Side-chain swaps in a minibinder against Cas2

The target is bacterial CRISPR-associated endoribonuclease Cas2 3, or possibly one domain of it.

Target sequence: MPYLIVTYDIAEERVNKVRKILKKYFMWVQNSVFEGEITEGKLLKCKLELEKVIDKEVDSVYFYSLENRLNYRKTVLGIEKEITGNIL

Starting minibinder, 93 residues: GEPPTPAQERRFRRLFRRAQRFRRGAEERFERIQRLQRQAPSPESDRAVRSELRNMIWLNTQALRYLKRARREGRTPENRRELAELYERALAM

Predicted starting complex, target first:
């Protein structure tokens, strides 16, 4: 069962809804940070709930899946690549 | 787009410098993680690595946040190039 660290940058008007969703799936650690073990099925459900609330043009949720406890892999829900694309 | 006003350029510089400071902080945490990983594995060192990783990730998230905000103010090709370079480093983490 993968262990995730989840961080986010969400506009103020939506951030409380995002926190409420994340509390159902993860433990709050500190401001903008949640973490815990989760099944792939529940992670998909969490992501689907978040998609209904976030604005993909401006909000970001970052998921860091810990591999072998000391390494991690990052995935993103929302905007990540706008700045690195040719949209500048 | 419209050329930036002096106020927009000042806001760009402030936001970009904040992103740089957060990114440097994340890099310092990464270096601490590397030093801890050279120690023999133990419950104590594993907890320390986890803690530093959380801090590194949080700091990098702040860098990305300020880069997104700076992009709204940065209108010149130079501003955009600076943003792209720092953002690529932050994404690679």
């Amino acid at each position: 069962m993968p262990y995730l660290i989840v961080t986010y940058d969400i506009a103020e008007e939506r951030v409380n809804k995002v926190r409420k969703i994340l509390k159902k799936y993860f433990m709050w650690v500190q401001n903008s940070v949640f973490e815990g073990e989760i099944t792939e099925g529940k992670l998909l459900k969490c992501k689907l709930e978040l998609e209904k609330v976030i604005d993909k043009e401006v909000d970001s949720v970052y998921f860091y899946s810990l591999e072998n406890r000391l390494n991690y892999r990052k995935t993103v829900l929302g905007i990540e690549k706008e700045i690195t694309g040719n949209i500048l | 787009g419209e050329p930036p006003t002096p106020a927009q350029e000042r806001r760009f510089r402030r936001l970009f410098r904040r992103a740089q400071r957060f990114r440097r902080g994340a890099e310092e945490r990464f270096e601490r993680i590397q030093r801890l990983q050279r120690q023999a594995p133990s419950p104590e060192s594993d907890r320390a690595v986890r803690s530093e990783l959380r801090n590194m990730i949080w700091l990098n998230t702040q860098a990305l946040r300020y880069l997104k905000r700076a992009r709204r103010e940065g209108r010149t090709p130079e501003n955009r190039r600076e943003l792209a370079e720092l953002y690529e480093r932050a994404l690679a983490m």

The site on the target is a face of strands carrying Ile5, Thr7, Asp9, Glu35, Tyr62, Tyr64 and Tyr72, together with a loop at Arg69 and Leu70 and a short helix around Ile83. The binder lays its second helix across the strands, while its first helix meets that loop and its third lies near the short helix.

All structures and outcomes here are computed predictions, and none has been tested in the laboratory. Each design makes one or more swaps in the template, meaning the best binder so far, and is compared with it.

What does Lys68Ser do in the binder's second helix?

Result: The design is far inferior by the score, and the starting template stays. Lys68 forms a salt bridge with target Asp9 and hydrogen bonds to target Ser60 and the Val58 backbone. Serine makes no lasting contact, probably because it is too short to reach these partners.

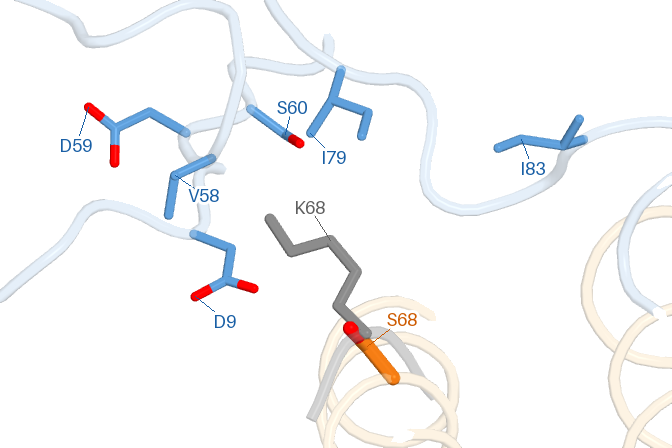
Lys68Ser near target Asp9, Val58 and Ser60, with the old side chain gray, the new one orange and target residues blue. Dashes in these pictures mark polar contacts in a single prediction; the text follows the consensus of the predictions, so the two can differ.

How does Arg54Tyr + Leu91His fare, in the second and third helices?

Result: The pair is predicted to be damaging and is dropped. Tyr54 replaces a salt bridge to target Glu35 with a hydrogen bond and rests against target Ile5 and Val29. His91 still bonds to target Lys74 but leaves target Glu80. Binder Trp58 also loses its contacts with target Asn31 and Val33. Neither swap can be blamed separately.

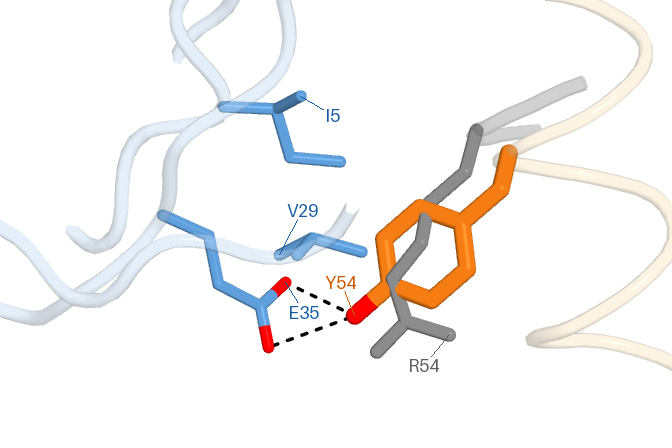
Arg54Tyr beside target Ile5, Val29 and Glu35.

What follows from Thr61Ala + Arg71Tyr, both in the second helix?

Result: This design is inferior by the score, so the template is unchanged. Alanine still touches target Thr7, but has no hydroxyl to bond with it and no longer reaches target Tyr62. Tyr71 gives up a salt bridge with target Glu82 and gains a hydrogen bond to target Asn86. Either lost polar interaction could matter.

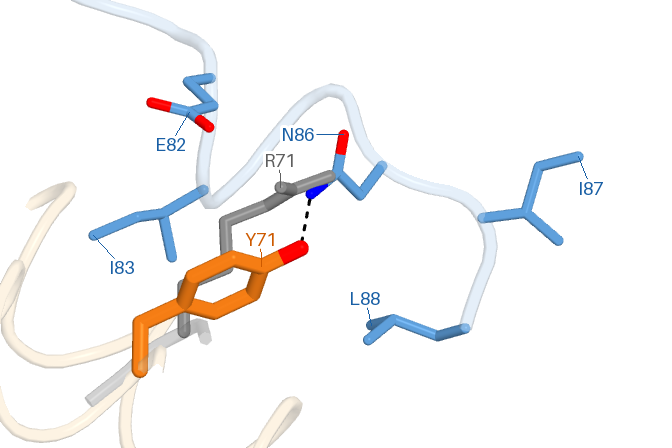
Arg71Tyr near target Glu82, Ile83 and Asn86.

What happens with Arg54Ile alone?

Result: The swap is predicted to be tolerated, with about the same standing as the template, and is not adopted. Isoleucine leans on target Val29 and abandons the salt bridge with target Glu35. That charge pair therefore seems dispensable, or at least replaceable by a nonpolar contact.

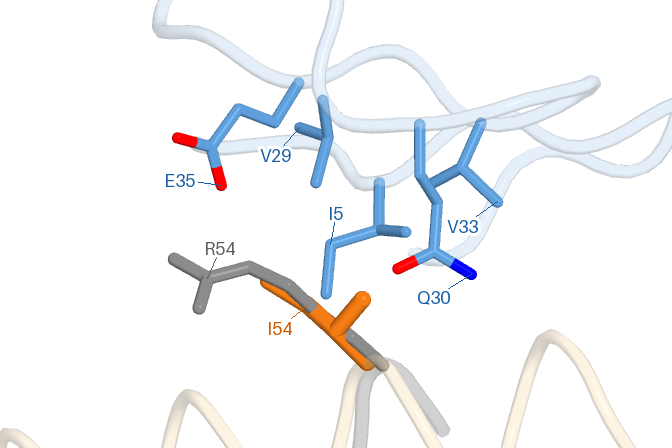
Arg54Ile with target Val29, Val33 and Glu35.

And Gln37Leu + Lys68Arg, in the first and second helices?

Result: The prediction is strongly damaging, and both swaps are discarded. Leu37 touches target Arg69 where glutamine touched target Leu70. Arg68 holds on to target Asp9 and the Val58 backbone but misses Ser60. The binder shifts, and its Leu53 and Met56 come away from target Tyr72. Keeping the positive charge at 68 does not preserve the fit in this pair.

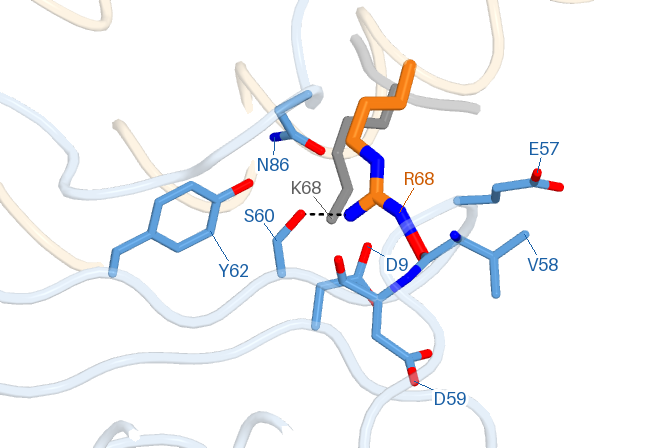
Lys68Arg among target Asp9, Val58, Ser60 and Tyr62.

What comes of Asp46Val + Leu53Phe, early in the second helix?

Result: By the score the design is inferior, and it is set aside. Valine cannot form the salt bridge that Asp46 makes with target Arg69. Phe53 keeps the contacts with target Ile5 and Tyr72 and adds Leu66. The lost charge pair may outweigh the extra packing, although the larger ring could carry its own cost.

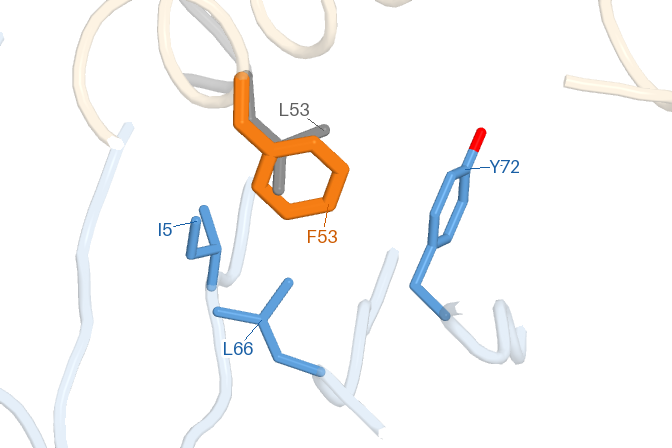
Leu53Phe against target Ile5, Leu66 and Tyr72.

How does Ile57Tyr + Glu88Ser compare, in the second and third helices?

Result: It is superior by the score, and both swaps enter the template. Tyr57 lies against target Ile5 and Tyr64, as isoleucine does, but not Thr7. Ser88 leaves target Thr84 and only grazes target Ile87. Elsewhere, binder Gln37 gains a hydrogen bond to target Tyr72, while binder Met56 and Met93 lose their contacts with it. A ring may suit the tyrosine-rich strands, but this pair alone cannot assign the credit.

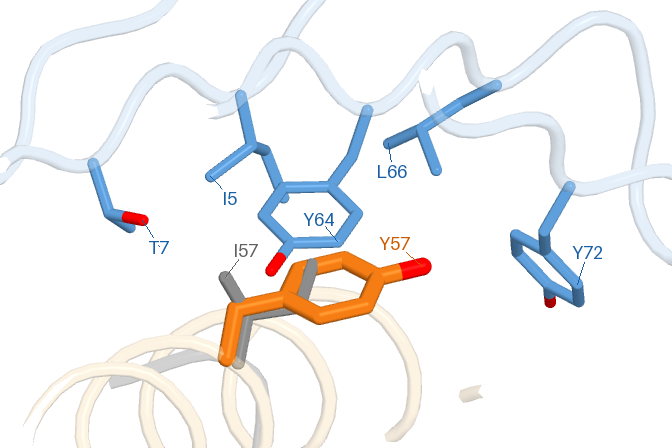
Ile57Tyr near target Ile5, Thr7, Tyr64 and Tyr72.

On this template, what does Gln37Leu + Thr61Gln do?

Result: The pair is predicted to be severely damaging and is rejected. In the template, Gln37 hydrogen bonds to target Tyr72 and the Arg69 backbone, and Thr61 bonds to target Thr7. The altered binder cannot be placed reliably on the target, so its new contacts are unknown.

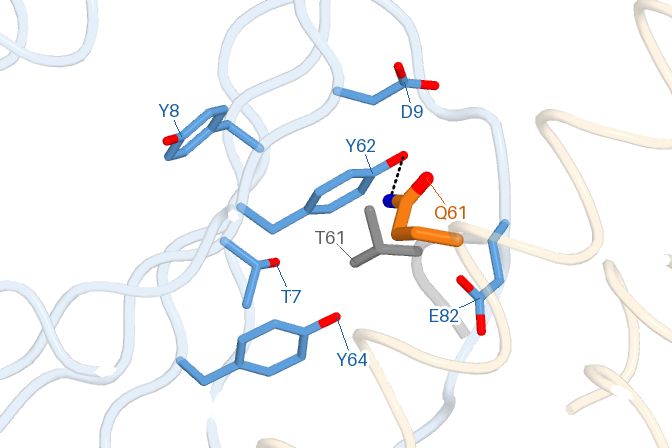
Thr61Gln with target Thr7, Asp9 and Tyr62.

What about Gln37Leu + Tyr57Ile?

Result: This design is far inferior by the score, and the template stands. Leu37 sits against target Arg69 and Leu70 without glutamine's hydrogen bonds. Ile57 recovers its contact with target Thr7. The design removes a polar group and an aromatic ring at once, and either loss may contribute.

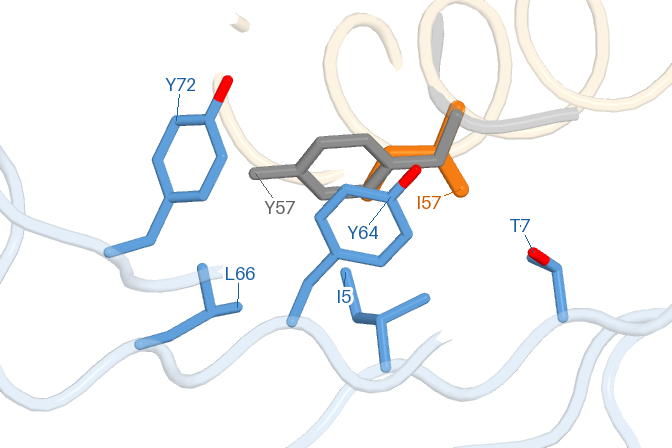
Tyr57Ile beside target Ile5, Thr7 and Tyr64.

Where does Lys68Ala + Leu91Lys lead?

Result: A large predicted loss makes it inferior to the template, which stays. Ala68 touches target Lys81 but forfeits the bonds to target Asp9, Val58 and Ser60. Near the binder's end, Lys91 loses the backbone bond to target Lys74 and the packing against Glu80, merely brushing target Glu82. The earlier serine swap suggests that removing Lys68 could explain much of this.

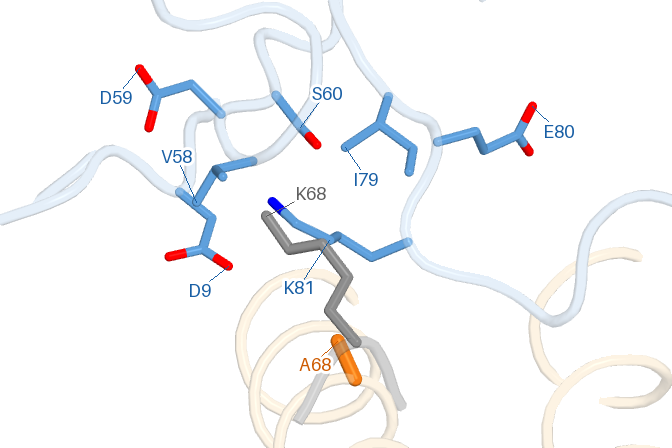
Lys68Ala near target Asp9, Ser60 and Lys81.

How does the second helix take Ser45Ala + Thr61Gln?

Result: The combination is predicted to be highly damaging and is not kept. Binder Ser45 has only a glancing contact with target Arg69, whereas Thr61 sits against target Thr7 and Tyr62. No dependable arrangement of the complex emerges. Suspicion falls on Thr61Gln, the swap shared with the earlier design that could not be placed.

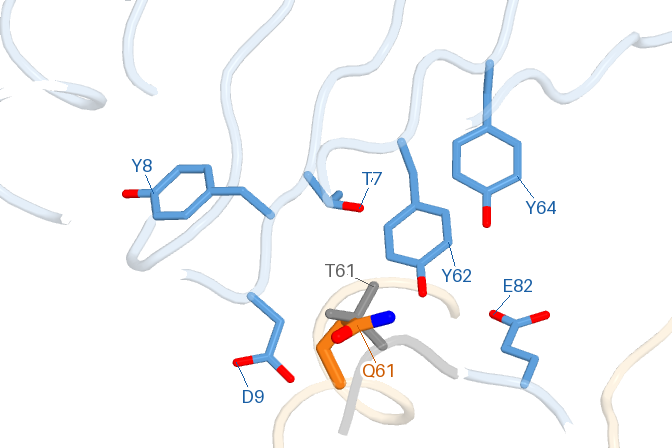
Thr61Gln alongside target Thr7, Tyr8 and Tyr62.

What does Gln37Leu do by itself?

Result: It is inferior by the score, so Gln37 remains. Leucine lies against target Arg69 and Leu70, but its hydrocarbon side chain cannot hydrogen bond to the loop backbone or to target Tyr72. This edge of the site appears to prefer a polar partner.

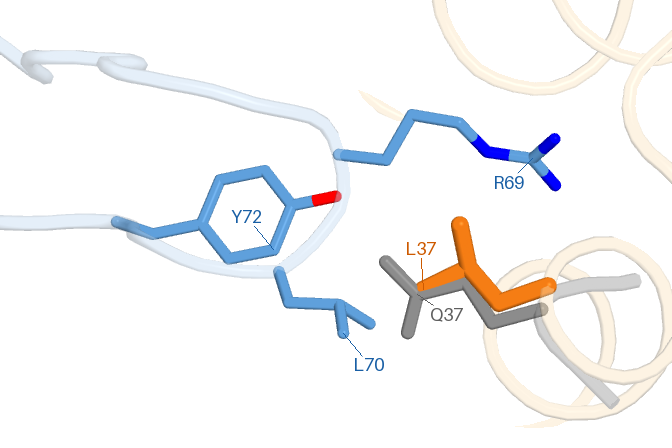
Gln37Leu at target Arg69, Leu70 and Tyr72.

And Tyr57Ile by itself?

Result: The reversal is predicted to be damaging, and the template keeps tyrosine. Isoleucine reaches target Thr7 as well as Ile5 and Tyr64, but binder Gln37 loses its hydrogen bonds to target Arg69 and Tyr72. Since Ser88 is present in both designs, this comparison isolates an advantage of tyrosine over isoleucine, perhaps from how a flat ring seats the helix.

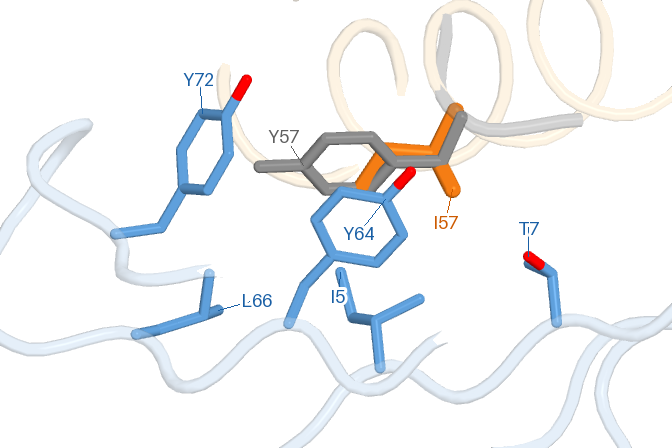
Tyr57Ile among target Ile5, Thr7, Tyr64 and Tyr72.

What is the effect of Lys68Arg as a single swap?

Result: The design is inferior by the score and goes no further. Arginine keeps the salt bridge with target Asp9 and bonds to target Ser60 and Tyr62, but lets go of the Val58 backbone, and the binder shifts. In neither design carrying it does arginine reproduce all of lysine's bonds, suggesting that its broad tip fits less well than a compact amine.

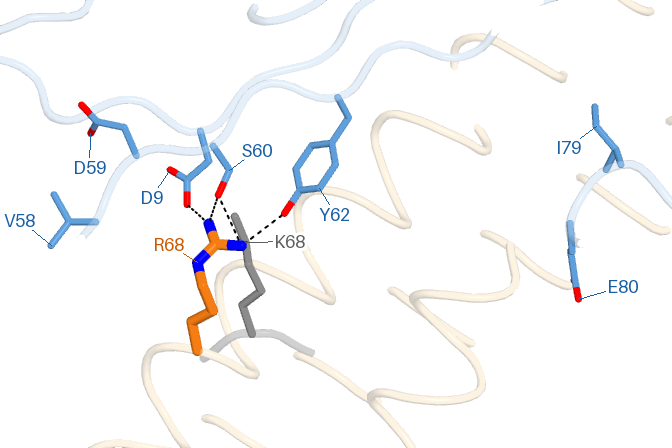
Lys68Arg with target Asp9, Val58, Ser60 and Tyr62.

How does Leu64Lys fare, one turn earlier on that helix?

Result: The swap is predicted to be damaging, and leucine stays. Both side chains rest on target Tyr62, so the contacts do not explain the difference. One possibility is the cost of partly burying a charge that has no partner.

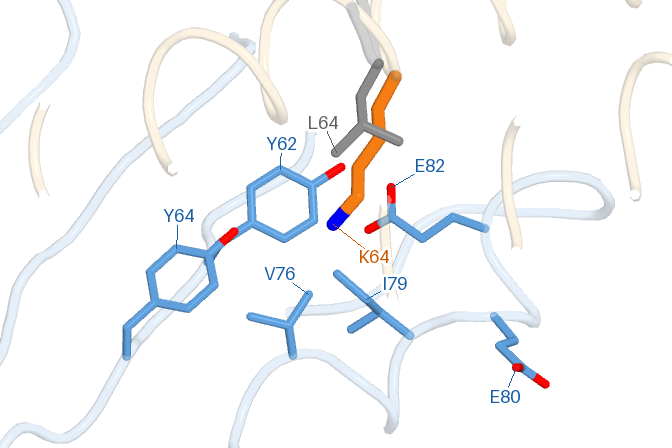
Leu64Lys near target Tyr62, Tyr64 and Ile79.

What happens with the neighboring swaps Tyr57Met + Trp58Val?

Result: Together they are inferior by the score, and neither is carried forward. Met57 touches target Ile5, Tyr64 and Tyr72, while the small Val58 scarcely reaches target Val33, where tryptophan rests. Binder Gln37 loses its hydrogen bonds too. Losing either aromatic side chain could be responsible.

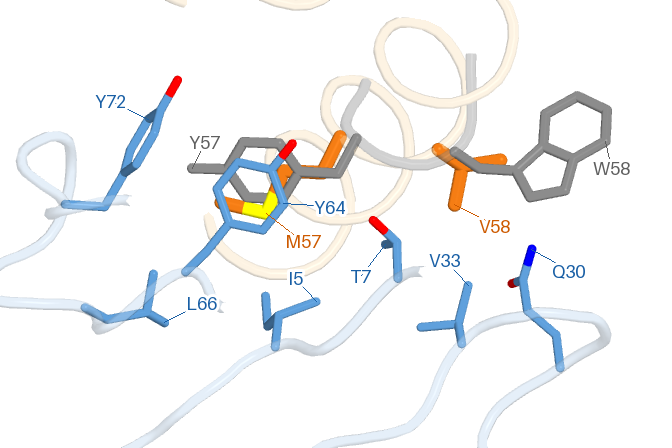
Tyr57Met + Trp58Val with target Ile5, Gln30, Val33, Tyr64 and Tyr72.

What does Thr61Gln do on its own?

Result: It is predicted to be severely damaging, leaving the template as it is. Once more the binder has no trustworthy placement, and this time a single swap is enough. Threonine bonds to target Thr7 while fitting against target Tyr62. Glutamine is also polar, but is probably too long for that space.

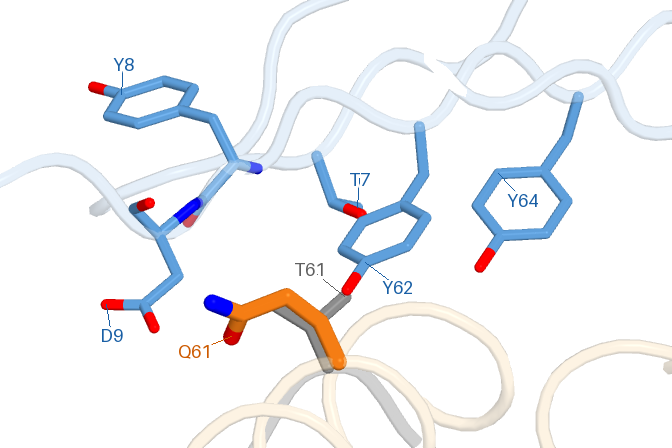
Thr61Gln laid onto the template's pose, near target Thr7, Tyr8 and Tyr62.

How does Tyr57Phe compare?

Result: The swap is predicted to be advantageous, and this design becomes the template. Phenylalanine keeps the contacts with target Ile5 and Tyr64 and adds Tyr72. Binder Met56 and the Met93 backbone regain their hold on target Tyr72, while binder Gln37 loses its bond to it. Removing the hydroxyl seemingly lets the ring settle more comfortably into this largely nonpolar patch.

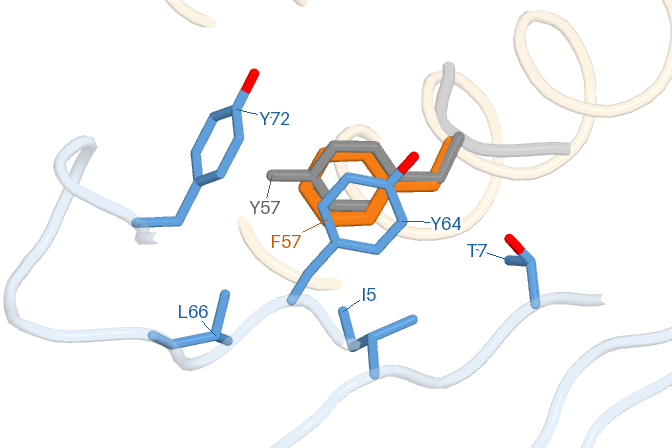
Tyr57Phe against target Ile5, Tyr64 and Tyr72.

What does Gln37Lys do in the first helix?

Result: It is predicted to be tolerated, about level with the template, which keeps glutamine. Gln37 now bonds to target Arg69 and touches Leu70, whereas lysine bonds to target Asn71. Set beside the leucine swap, this suggests that the loop accepts different long polar side chains that can offer a hydrogen bond.

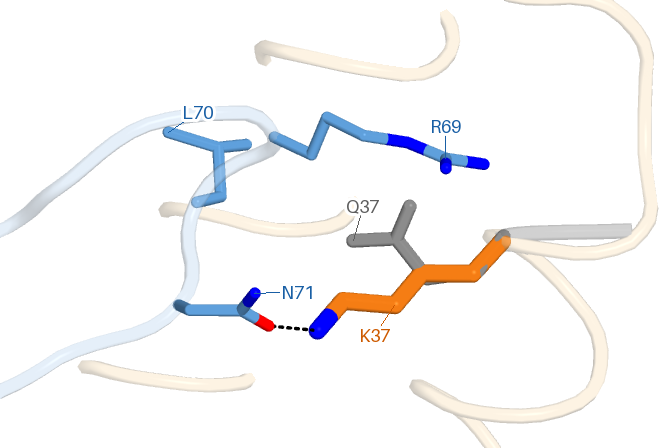
Gln37Lys beside target Arg69, Leu70 and Asn71.

The best design overall carries Ile57Phe + Glu88Ser relative to the start. It is far superior to the starting binder by the score, and its interface is predicted with confidence.

Final sequence: GEPPTPAQERRFRRLFRRAQRFRRGAEERFERIQRLQRQAPSPESDRAVRSELRNMFWLNTQALRYLKRARREGRTPENRRELAELYSRALAM

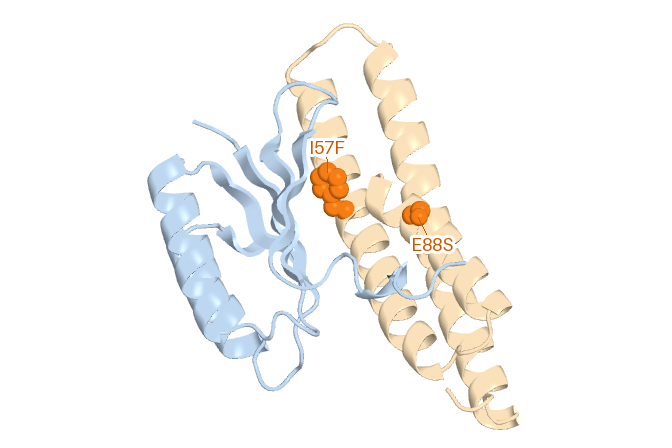
The final complex, with the target pale blue, the binder pale orange and the side chains from Ile57Phe + Glu88Ser as orange spheres.

For this target, the predictions favor a second helix with closely fitted side chains at binder positions 57, 61 and 68. Position 57 does best with an aromatic ring against target Ile5, Tyr64 and Tyr72, with phenylalanine ahead of tyrosine and tyrosine ahead of isoleucine. Position 61 suits a small threonine bonded to target Thr7. Position 68 suits lysine, which reaches target Asp9, Ser60 and the Val58 backbone together.

Around that core, the predictions favor leucine over lysine at binder position 64 and a long polar side chain at 37. Position 54 accepts isoleucine as well as arginine, and Ser88 has no separately demonstrated benefit. Binder Asp46, Leu53, Trp58, Arg71 and Leu91 are changed only in inferior pairs, so keeping them is a cautious choice. The swaps to avoid most are glutamine at 61 and a short side chain at 68, followed by arginine at 68, leucine at 37 and lysine at 64.